The target is the ribonuclease VapC from Nocardioides: MYTAYVDSSLLVKVMLEEVESAAVREWVSGNIVLVSSRLLEAEMRRVAARSGIPQADASEALSYVNLVDVPPSAYFGAGIHPDPDLRTLDALHVTVATMIGVDAIATYDVKMAATANAVGLAVITPS

The starting binder is a nanobody (VHH): EVQLVESGGGVVQPGGSLRLSCVASRITISNRKMAWYRQTPGNQRDWLATILSSGLALYADSVKGRFTVSRDNAKNTVYLQMNSLRPEDTALYYCRDLDDKYWGQGTLVTVSS

Structure prediction before any mutation:
């Protein structure tokens, strides 16, 4: 396990105090390389804004993650994703994760976990 | 048996350039996702770049703009052109077939000041 794609459902726990937050903080500081799309930056900063959390905390959480620009072809790939119930933003994340060739998707979102399993990606839920 | 063989590593000064090669045997890479990783002692292998069968490339932020991955399907070979090398680029560099999870044996790059 070398590279994991992270989404906002996981990374927000770095800047929030939830039951999983201690496990997540330890896990993101570990040896697995964390990647995501640049979309994650926007998502994390919107969470901080809505929750009254300083933007510096969002920046610190994002510092654990290698952010990859979404290439134009990912929009086509997301748009033709075979699951008609997958929301657009989630389809973009899965498409970028597949393009990078990650070993796992790290998420607390049940739909994202099911999507990852459907394409043969391991799912990580730190606890 | 499938083999991925990296070559082209060596010692360069900061600011220098190297081109790494990864030659595959017993698989045809033309329809595969290929990637480069690197590893420093005591750490896991870090993802650097992926190249799709189409030739589309994605890069980690740490190397974007300095490294270029390319493929030559006729030679069954993937390349990593490394420019503006820094001491922190010192590592073992690995090629990987992302579809079947094969690894090469690595080639050492040392950037010494």
């Amino acid at each position: 396990m070398y590279t994991a794609y992270v989404d906002s459902s996981l990374l927000v726990k770095v800047m929030l105090e939830e039951v999983e937050s201690a496990a997540v903080r330890e896990w993101v500081s570990g040896n697995i390389v964390l990647v995501s799309s640049r979309l994650l930056e926007a998502e994390m900063r919107r969470v901080a804004a809505r929750s009254g959390i300083p933007q510096a905390d969002a920046s610190e959480a994002l510092s654990y993650v290698n952010l990859v620009d979404v290439p134009p072809s990912a929009y086509f790939g997301a748009g033709i994703h075979p699951d008609p119930d997958l929301r657009t933003l989630d389809a973009l994340h899965v498409t970028v994760a597949t393009m990078i060739g990650v070993d796992a998707i790290a998420t607390y979102d049940v739909k994202m976990a099911a999507t990852a399993n459907a394409v043969g990606l391991a799912v990580i839920t730190p606890s | 048996e499938v083999q991925l063989v990296e070559s082209g590593g060596g010692v360069v000064q900061p600011g220098g350039s190297l081109r790494l090669s990864c030659v595959a045997s017993r698989i045809t890479i033309s329809n595969r996702k290929m990637a480069w990783y690197r590893q420093t002692p005591g750490n896991q292998r870090d993802w650097l770049a992926t190249i799709l069968s189409s030739g589309l490339a994605l890069y980690a932020d740490s190397v974007k703009g300095r490294f270029t991955v390319s493929r030559d399907n006729a030679k069954n070979t993937v390349y990593l052109q490394m420019n503006s090398l820094r001491p922190e680029d010192t590592a073992l560099y690995y090629c990987r077939d992302l579809d079947d999870k094969y690894w090469g044996q690595g080639t050492l790059v040392t950037v010494s000041s």

Residues are numbered sequentially along each chain, not by an antibody scheme. The site on the target combines strand residues such as V33, V35 and V68 with helical residues T98, M99 and I100, flanked by the charged R38, D69 and D103. The nanobody meets it with both its CDR loops and its framework. All structures and binding effects described here are computed predictions, believable but unmeasured.

Each variant carries one edit to the binder and is compared with the working design, the best so far. The first is I29V, in CDR1, where the isoleucine has no steady contact with the target. The variant is inferior by the score. Valine makes no steady contact either, although binder L58 picks up packing on target I100. The contacts do not explain the decline.

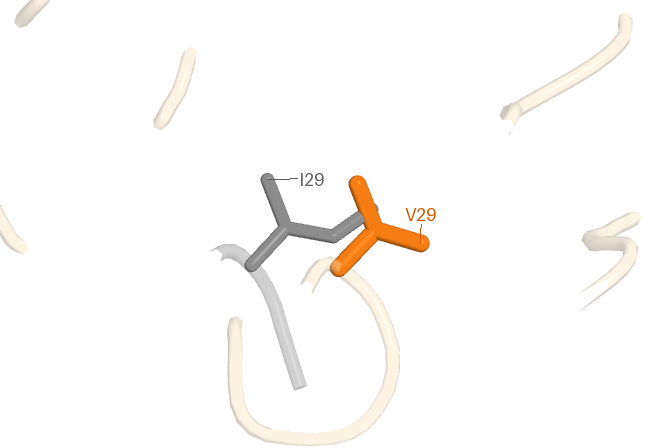
I29V, with no target residue near enough to draw; close-ups show the old side chain in gray, the new one in orange and target residues in blue. These views use one predicted model apiece and draw its polar contacts as dashes; only those that persist from model to model count as bonds in the text.

L98V changes a CDR3 leucine that only grazes target I100 and G101. By the score this variant is superior, and it becomes the working design. Valine packs on G101, perhaps because a compact side chain settles more easily against the backbone that glycine leaves exposed. Elsewhere, binder Y37 and R45 now pack on target M1, and binder D61 forms a backbone-to-backbone hydrogen bond with target L67. Contacts with target N31, Y2 and P71 are lost, so the benefit may lie partly in this wider adjustment.

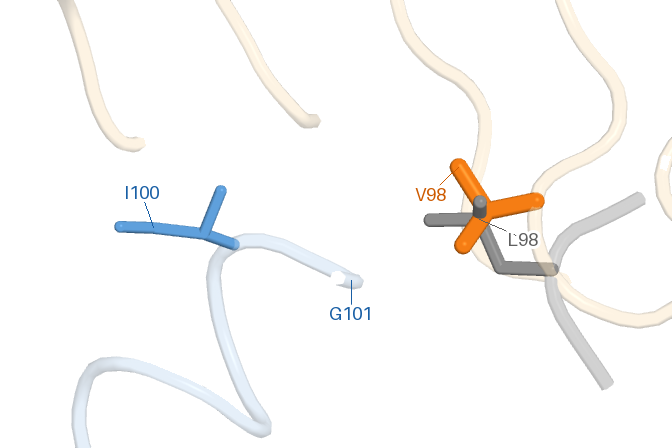
L98V beside target I100 and G101.

In CDR2, L56 now lies lightly against target S73 and M99. Changing it with L56I gives a variant that is inferior by the score. Isoleucine only brushes S73. The framework contacts with target M1 and the hydrogen bond to target L67 disappear, while packing on target N31 and Y2 returns. Undoing much of the previous adjustment may be what costs it.

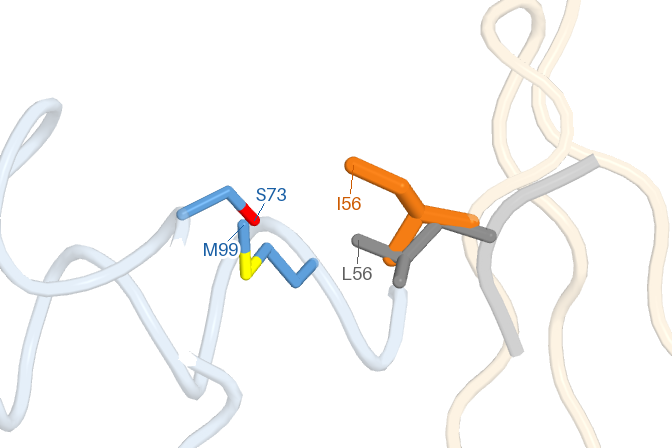
L56I with target S73 and M99.

L58W replaces a CDR2 leucine that packs on target V68, P71 and M99. The result is far inferior by the score. No binding arrangement can be predicted with confidence, so there are no new contacts to read. Those three target residues form a nonpolar patch, and tryptophan's rigid double ring is probably too large for the space over it.

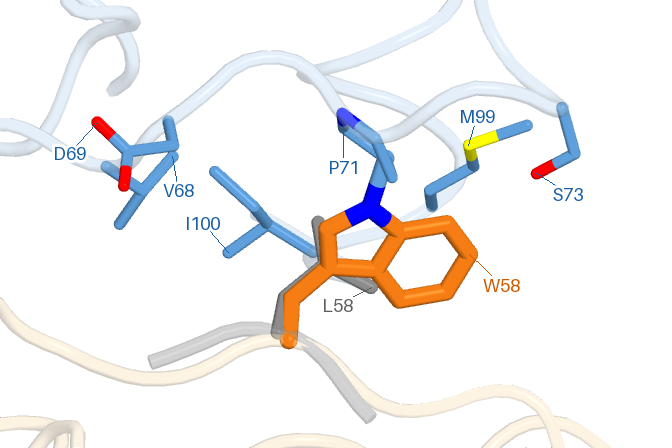
L58W among target V68, D69, P71, S73, M99 and I100.

Binder K33, in CDR1, makes only glancing contact with target T98 and M99 in the working design. With K33H, the variant is far inferior by the score, and its placement on the target is uncertain. In the starting design this lysine donates a hydrogen bond to the backbone of T98. Histidine is shorter and mostly uncharged, so it may be a poor partner for that carbonyl.

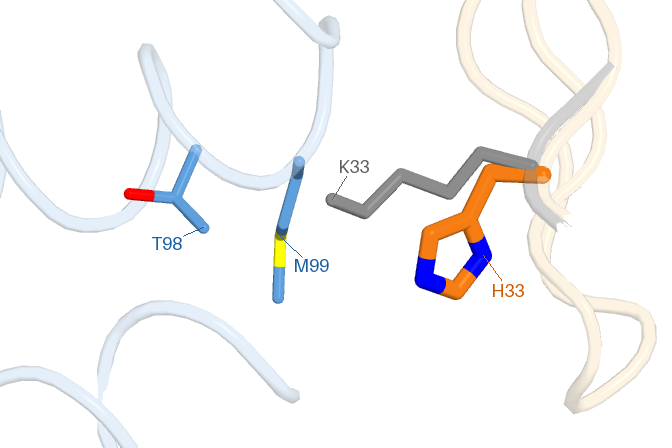
K33H, laid onto the earlier design's pose, with target T98 and M99.

A57I enlarges a CDR2 alanine that has no consistent target contact. This proves superior by the score, and the edit joins L98V in the working design. Isoleucine also stays clear of the target, but its neighbor L56 regains packing on target P71. Side chains branched at the beta carbon favor an extended backbone, so I57 may steady the stretch that presents L56 and L58.

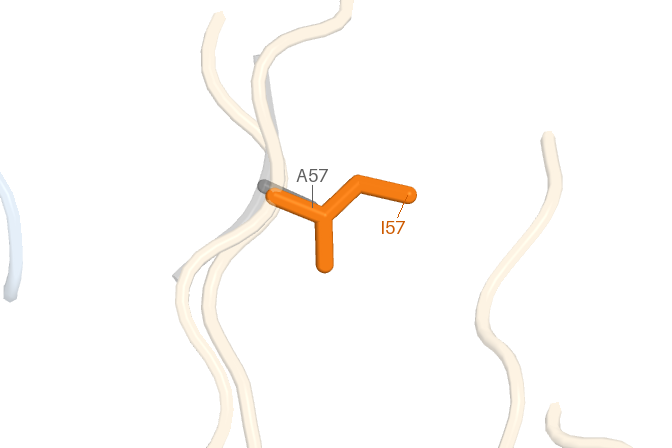
A57I, with no target residue within drawing range.

L56I is tried on this new background, where the leucine packs on target P71. The variant is about level by the score, and leucine stays. Isoleucine gives up that packing and merely skims target S73 and M99, which suggests that the P71 contact alone is worth little and may not account for the gain from A57I.

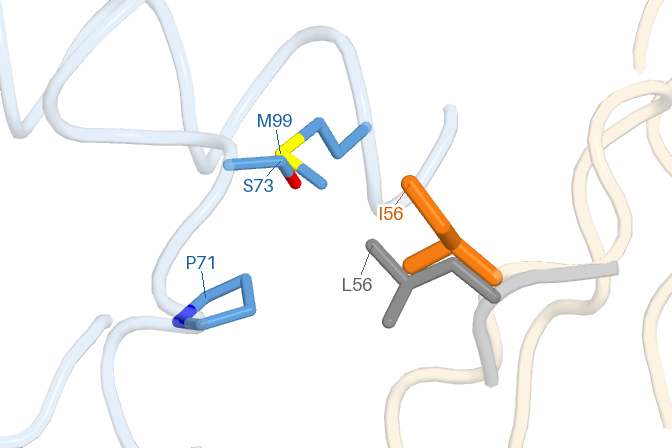
L56I near target P71, S73 and M99.

S54D puts a negative charge in CDR2, in place of a serine with no lasting hold on the target. The score rates it superior, so D54 is carried forward with I57 and V98. Aspartate forms no steady target contact either. It often suits tight turns and might stabilize this loop, but the contacts offer no explanation.

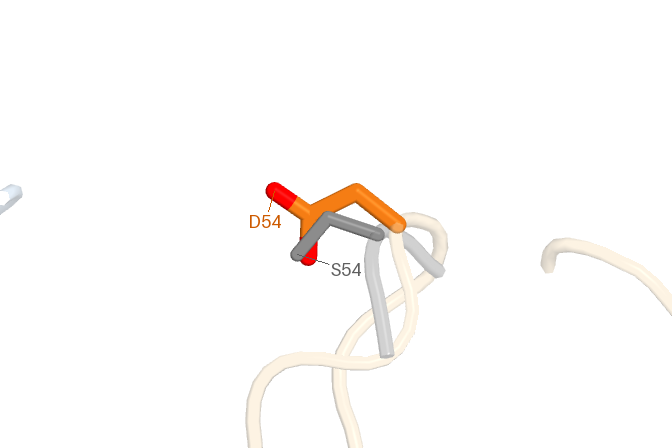
S54D, with no target residue close enough to show.

Binder L58, which now packs on target V68 and M99, is changed by L58K. This variant is far inferior by the score. The prediction settles on no reliable pose. A likely reason is that lysine brings a charge onto a nonpolar patch, where shedding its water is costly, and lacks leucine's branched shape.

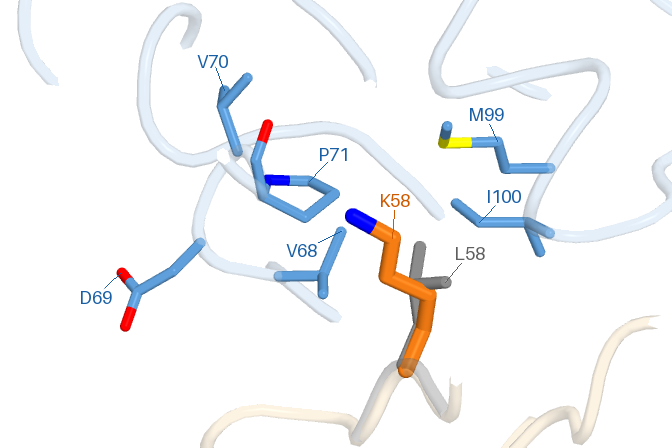
L58K, overlaid on the earlier design's pose, with target V68, D69, V70, P71, M99 and I100.

L58A trims the same leucine, with its contacts to target V68 and M99, down to a methyl group. By the score, the variant is again far inferior. Alanine scarcely reaches target V68 and P71, and binder L56 loses its packing on P71. Being nonpolar is apparently not enough here, since the side chain must also fill the space.

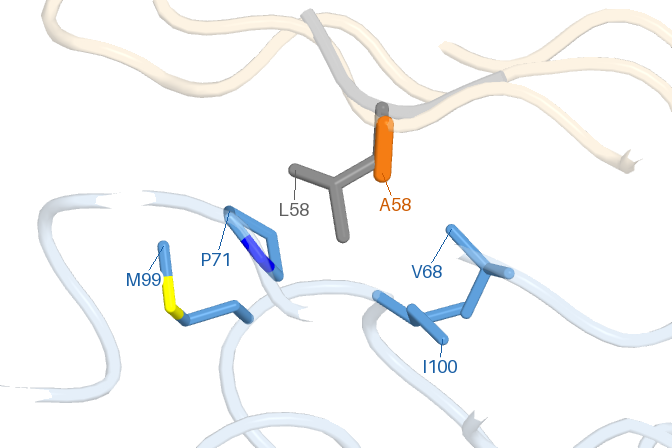
L58A with target V68, P71, M99 and I100.

L58F offers target V68 and M99 an aromatic ring in place of the leucine they touch. It is inferior by the score, though less severely than the other edits at this position. Phenylalanine packs on target V68, P71, M99 and I100, but the binder shifts. Its K33 loses the hydrogen bond to target T98 that the working design has, and its Y37 loses packing on target M1 and a hydrogen bond to target T3. New framework contacts with target Y2 and V33 evidently do not compensate. A larger side chain can touch more residues while displacing the rest of the interface.

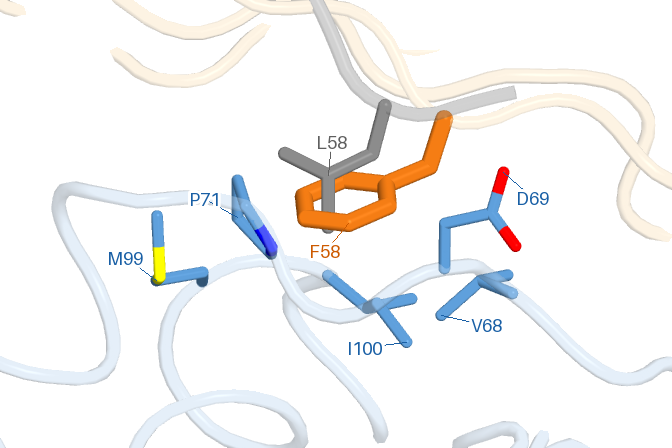
L58F against target V68, D69, P71, M99 and I100.

In CDR3, K101T replaces a lysine that forms a salt bridge with target D103. The score is essentially unchanged, and the edit is not kept. Threonine has no steady target contact, so this bridge seems dispensable, possibly because binder R96 also pairs with D103.

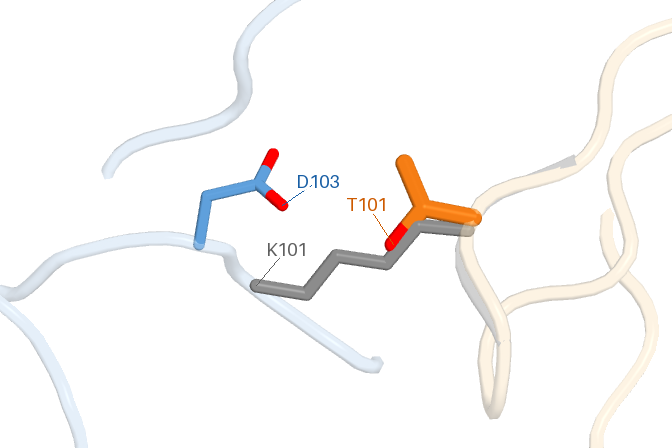
K101T and target D103.

L56I is tested with D54 present and the leucine still resting on target P71. Variant and working design are roughly tied by the score, so L56 remains. Isoleucine again just brushes target S73 and M99. This position appears to sit at the rim of the interface, where isoleucine brings no advantage in any background tried.

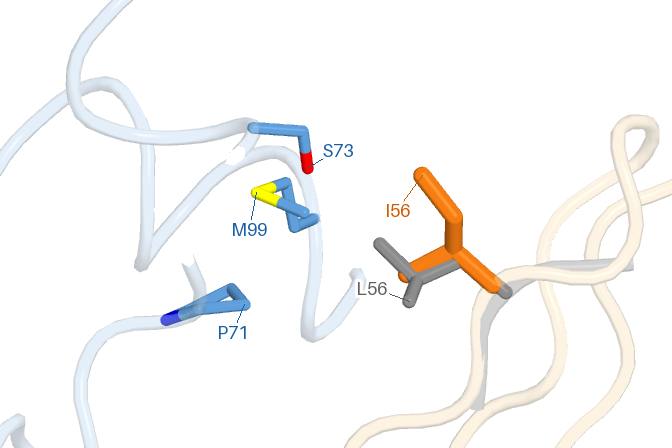
L56I alongside target P71, S73 and M99.

T50L alters a CDR2 threonine that both packs on target I100 and hydrogen-bonds to its backbone. The variant comes out far inferior by the score. It has no trustworthy predicted pose. Leucine is bulkier and has no hydroxyl, so it probably crowds the site while leaving a backbone group without its partner.

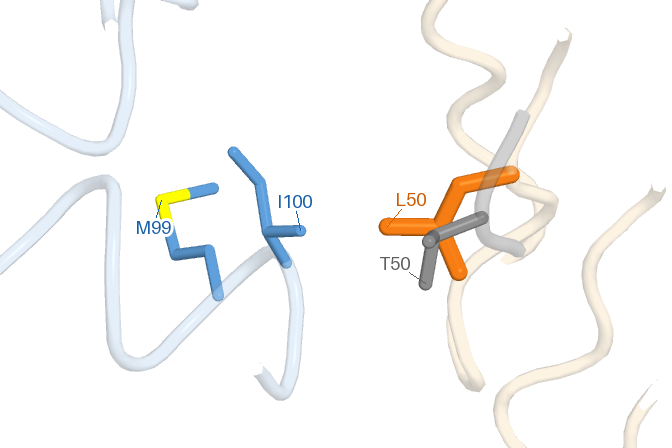
T50L next to target M99 and I100.

K33L replaces the binder lysine that hydrogen-bonds to the backbone of target T98. By the score it is far inferior. As with histidine, the binder cannot be placed confidently. Leucine's side chain cannot donate a hydrogen bond, which supports the idea that this position needs a long, polar reach.

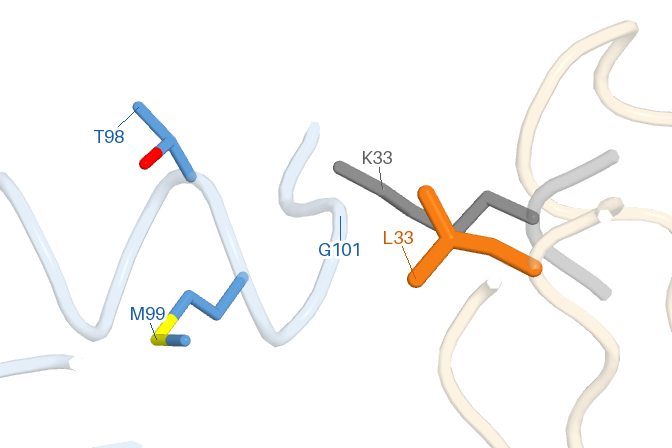
K33L with target T98, M99 and G101.

K33R exchanges that lysine, bonded to the backbone of target T98, for arginine. The two designs are comparable by the score, and lysine is retained. Arginine makes the same hydrogen bond. T98 lies near the end of a helix, where free carbonyls welcome positive groups, which may explain why lysine and arginine both serve while histidine and leucine do not.

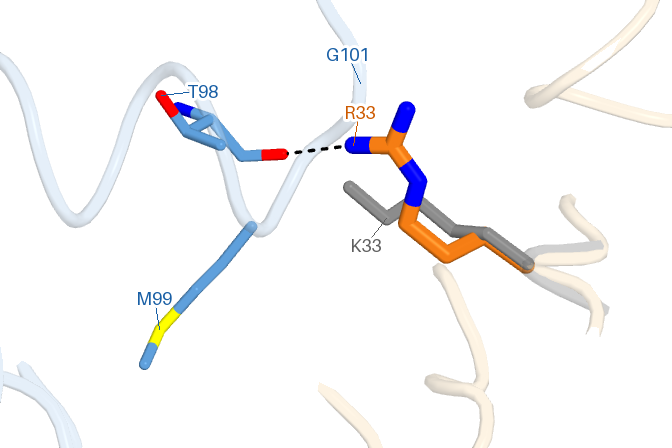
K33R with target T98, M99 and G101.

T50Y puts tyrosine in place of the binder threonine that packs on target I100 and bonds to its backbone. The outcome is far inferior by the score. Tyrosine packs on target V68 and I100, but the backbone hydrogen bond is gone. Binder W47 leaves target V35 and I100 for N66, and binder Y37 loses its bond to target T3. Binder L52 gains packing on target P71, while binder K64 comes close to the like-charged target R38. Together with T50L, this suggests that the position needs a small side chain with its hydroxyl close to the main chain.

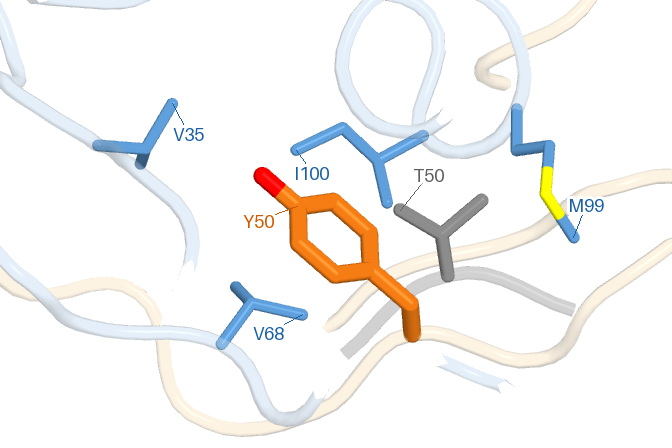
T50Y among target V35, V68, M99 and I100.

The best design overall carries S54D, A57I and L98V. It is far superior to the start by the score, and its interface is predicted with confidence: EVQLVESGGGVVQPGGSLRLSCVASRITISNRKMAWYRQTPGNQRDWLATILSDGLILYADSVKGRFTVSRDNAKNTVYLQMNSLRPEDTALYYCRDVDDKYWGQGTLVTVSS

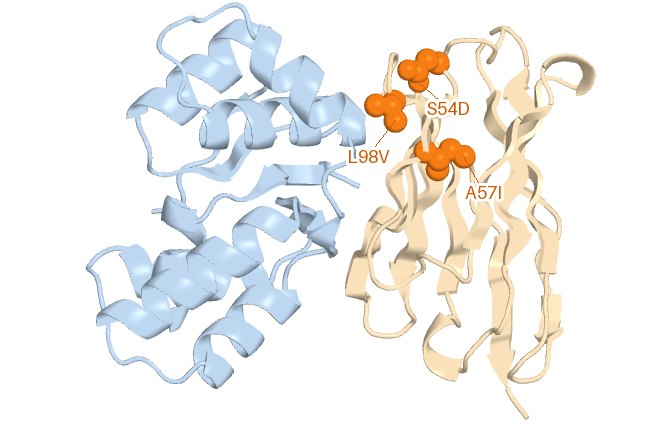
The whole final complex, with the target in pale blue, the binder in pale orange and the side chains that differ from the start as orange spheres.

Against this target, the predictions favor a closely fitted nonpolar center held by hydrogen bonds to the backbone. Binder position 58 wants leucine on target V68 and M99, position 50 wants threonine at target I100, and position 33 wants a long, positive donor, lysine or arginine, for target T98. Around them, the modelled interface rests on binder W47 against target V35, V68 and I100, on framework packing against target M1, and on the binder-to-target salt bridges D61–R38, K64–D69 and R96–D103, although these binder residues were not themselves edited.

The predictions also prefer a compact valine at binder position 98, and isoleucine at 57 and aspartate at 54, both of which seem to act indirectly. Binder positions 56 and 101 are more forgiving, while 29 does better as isoleucine than as valine. The edits expected to weaken binding most are those that overfill, empty or charge position 58, add bulk at 50, or remove the long, positive side chain at 33.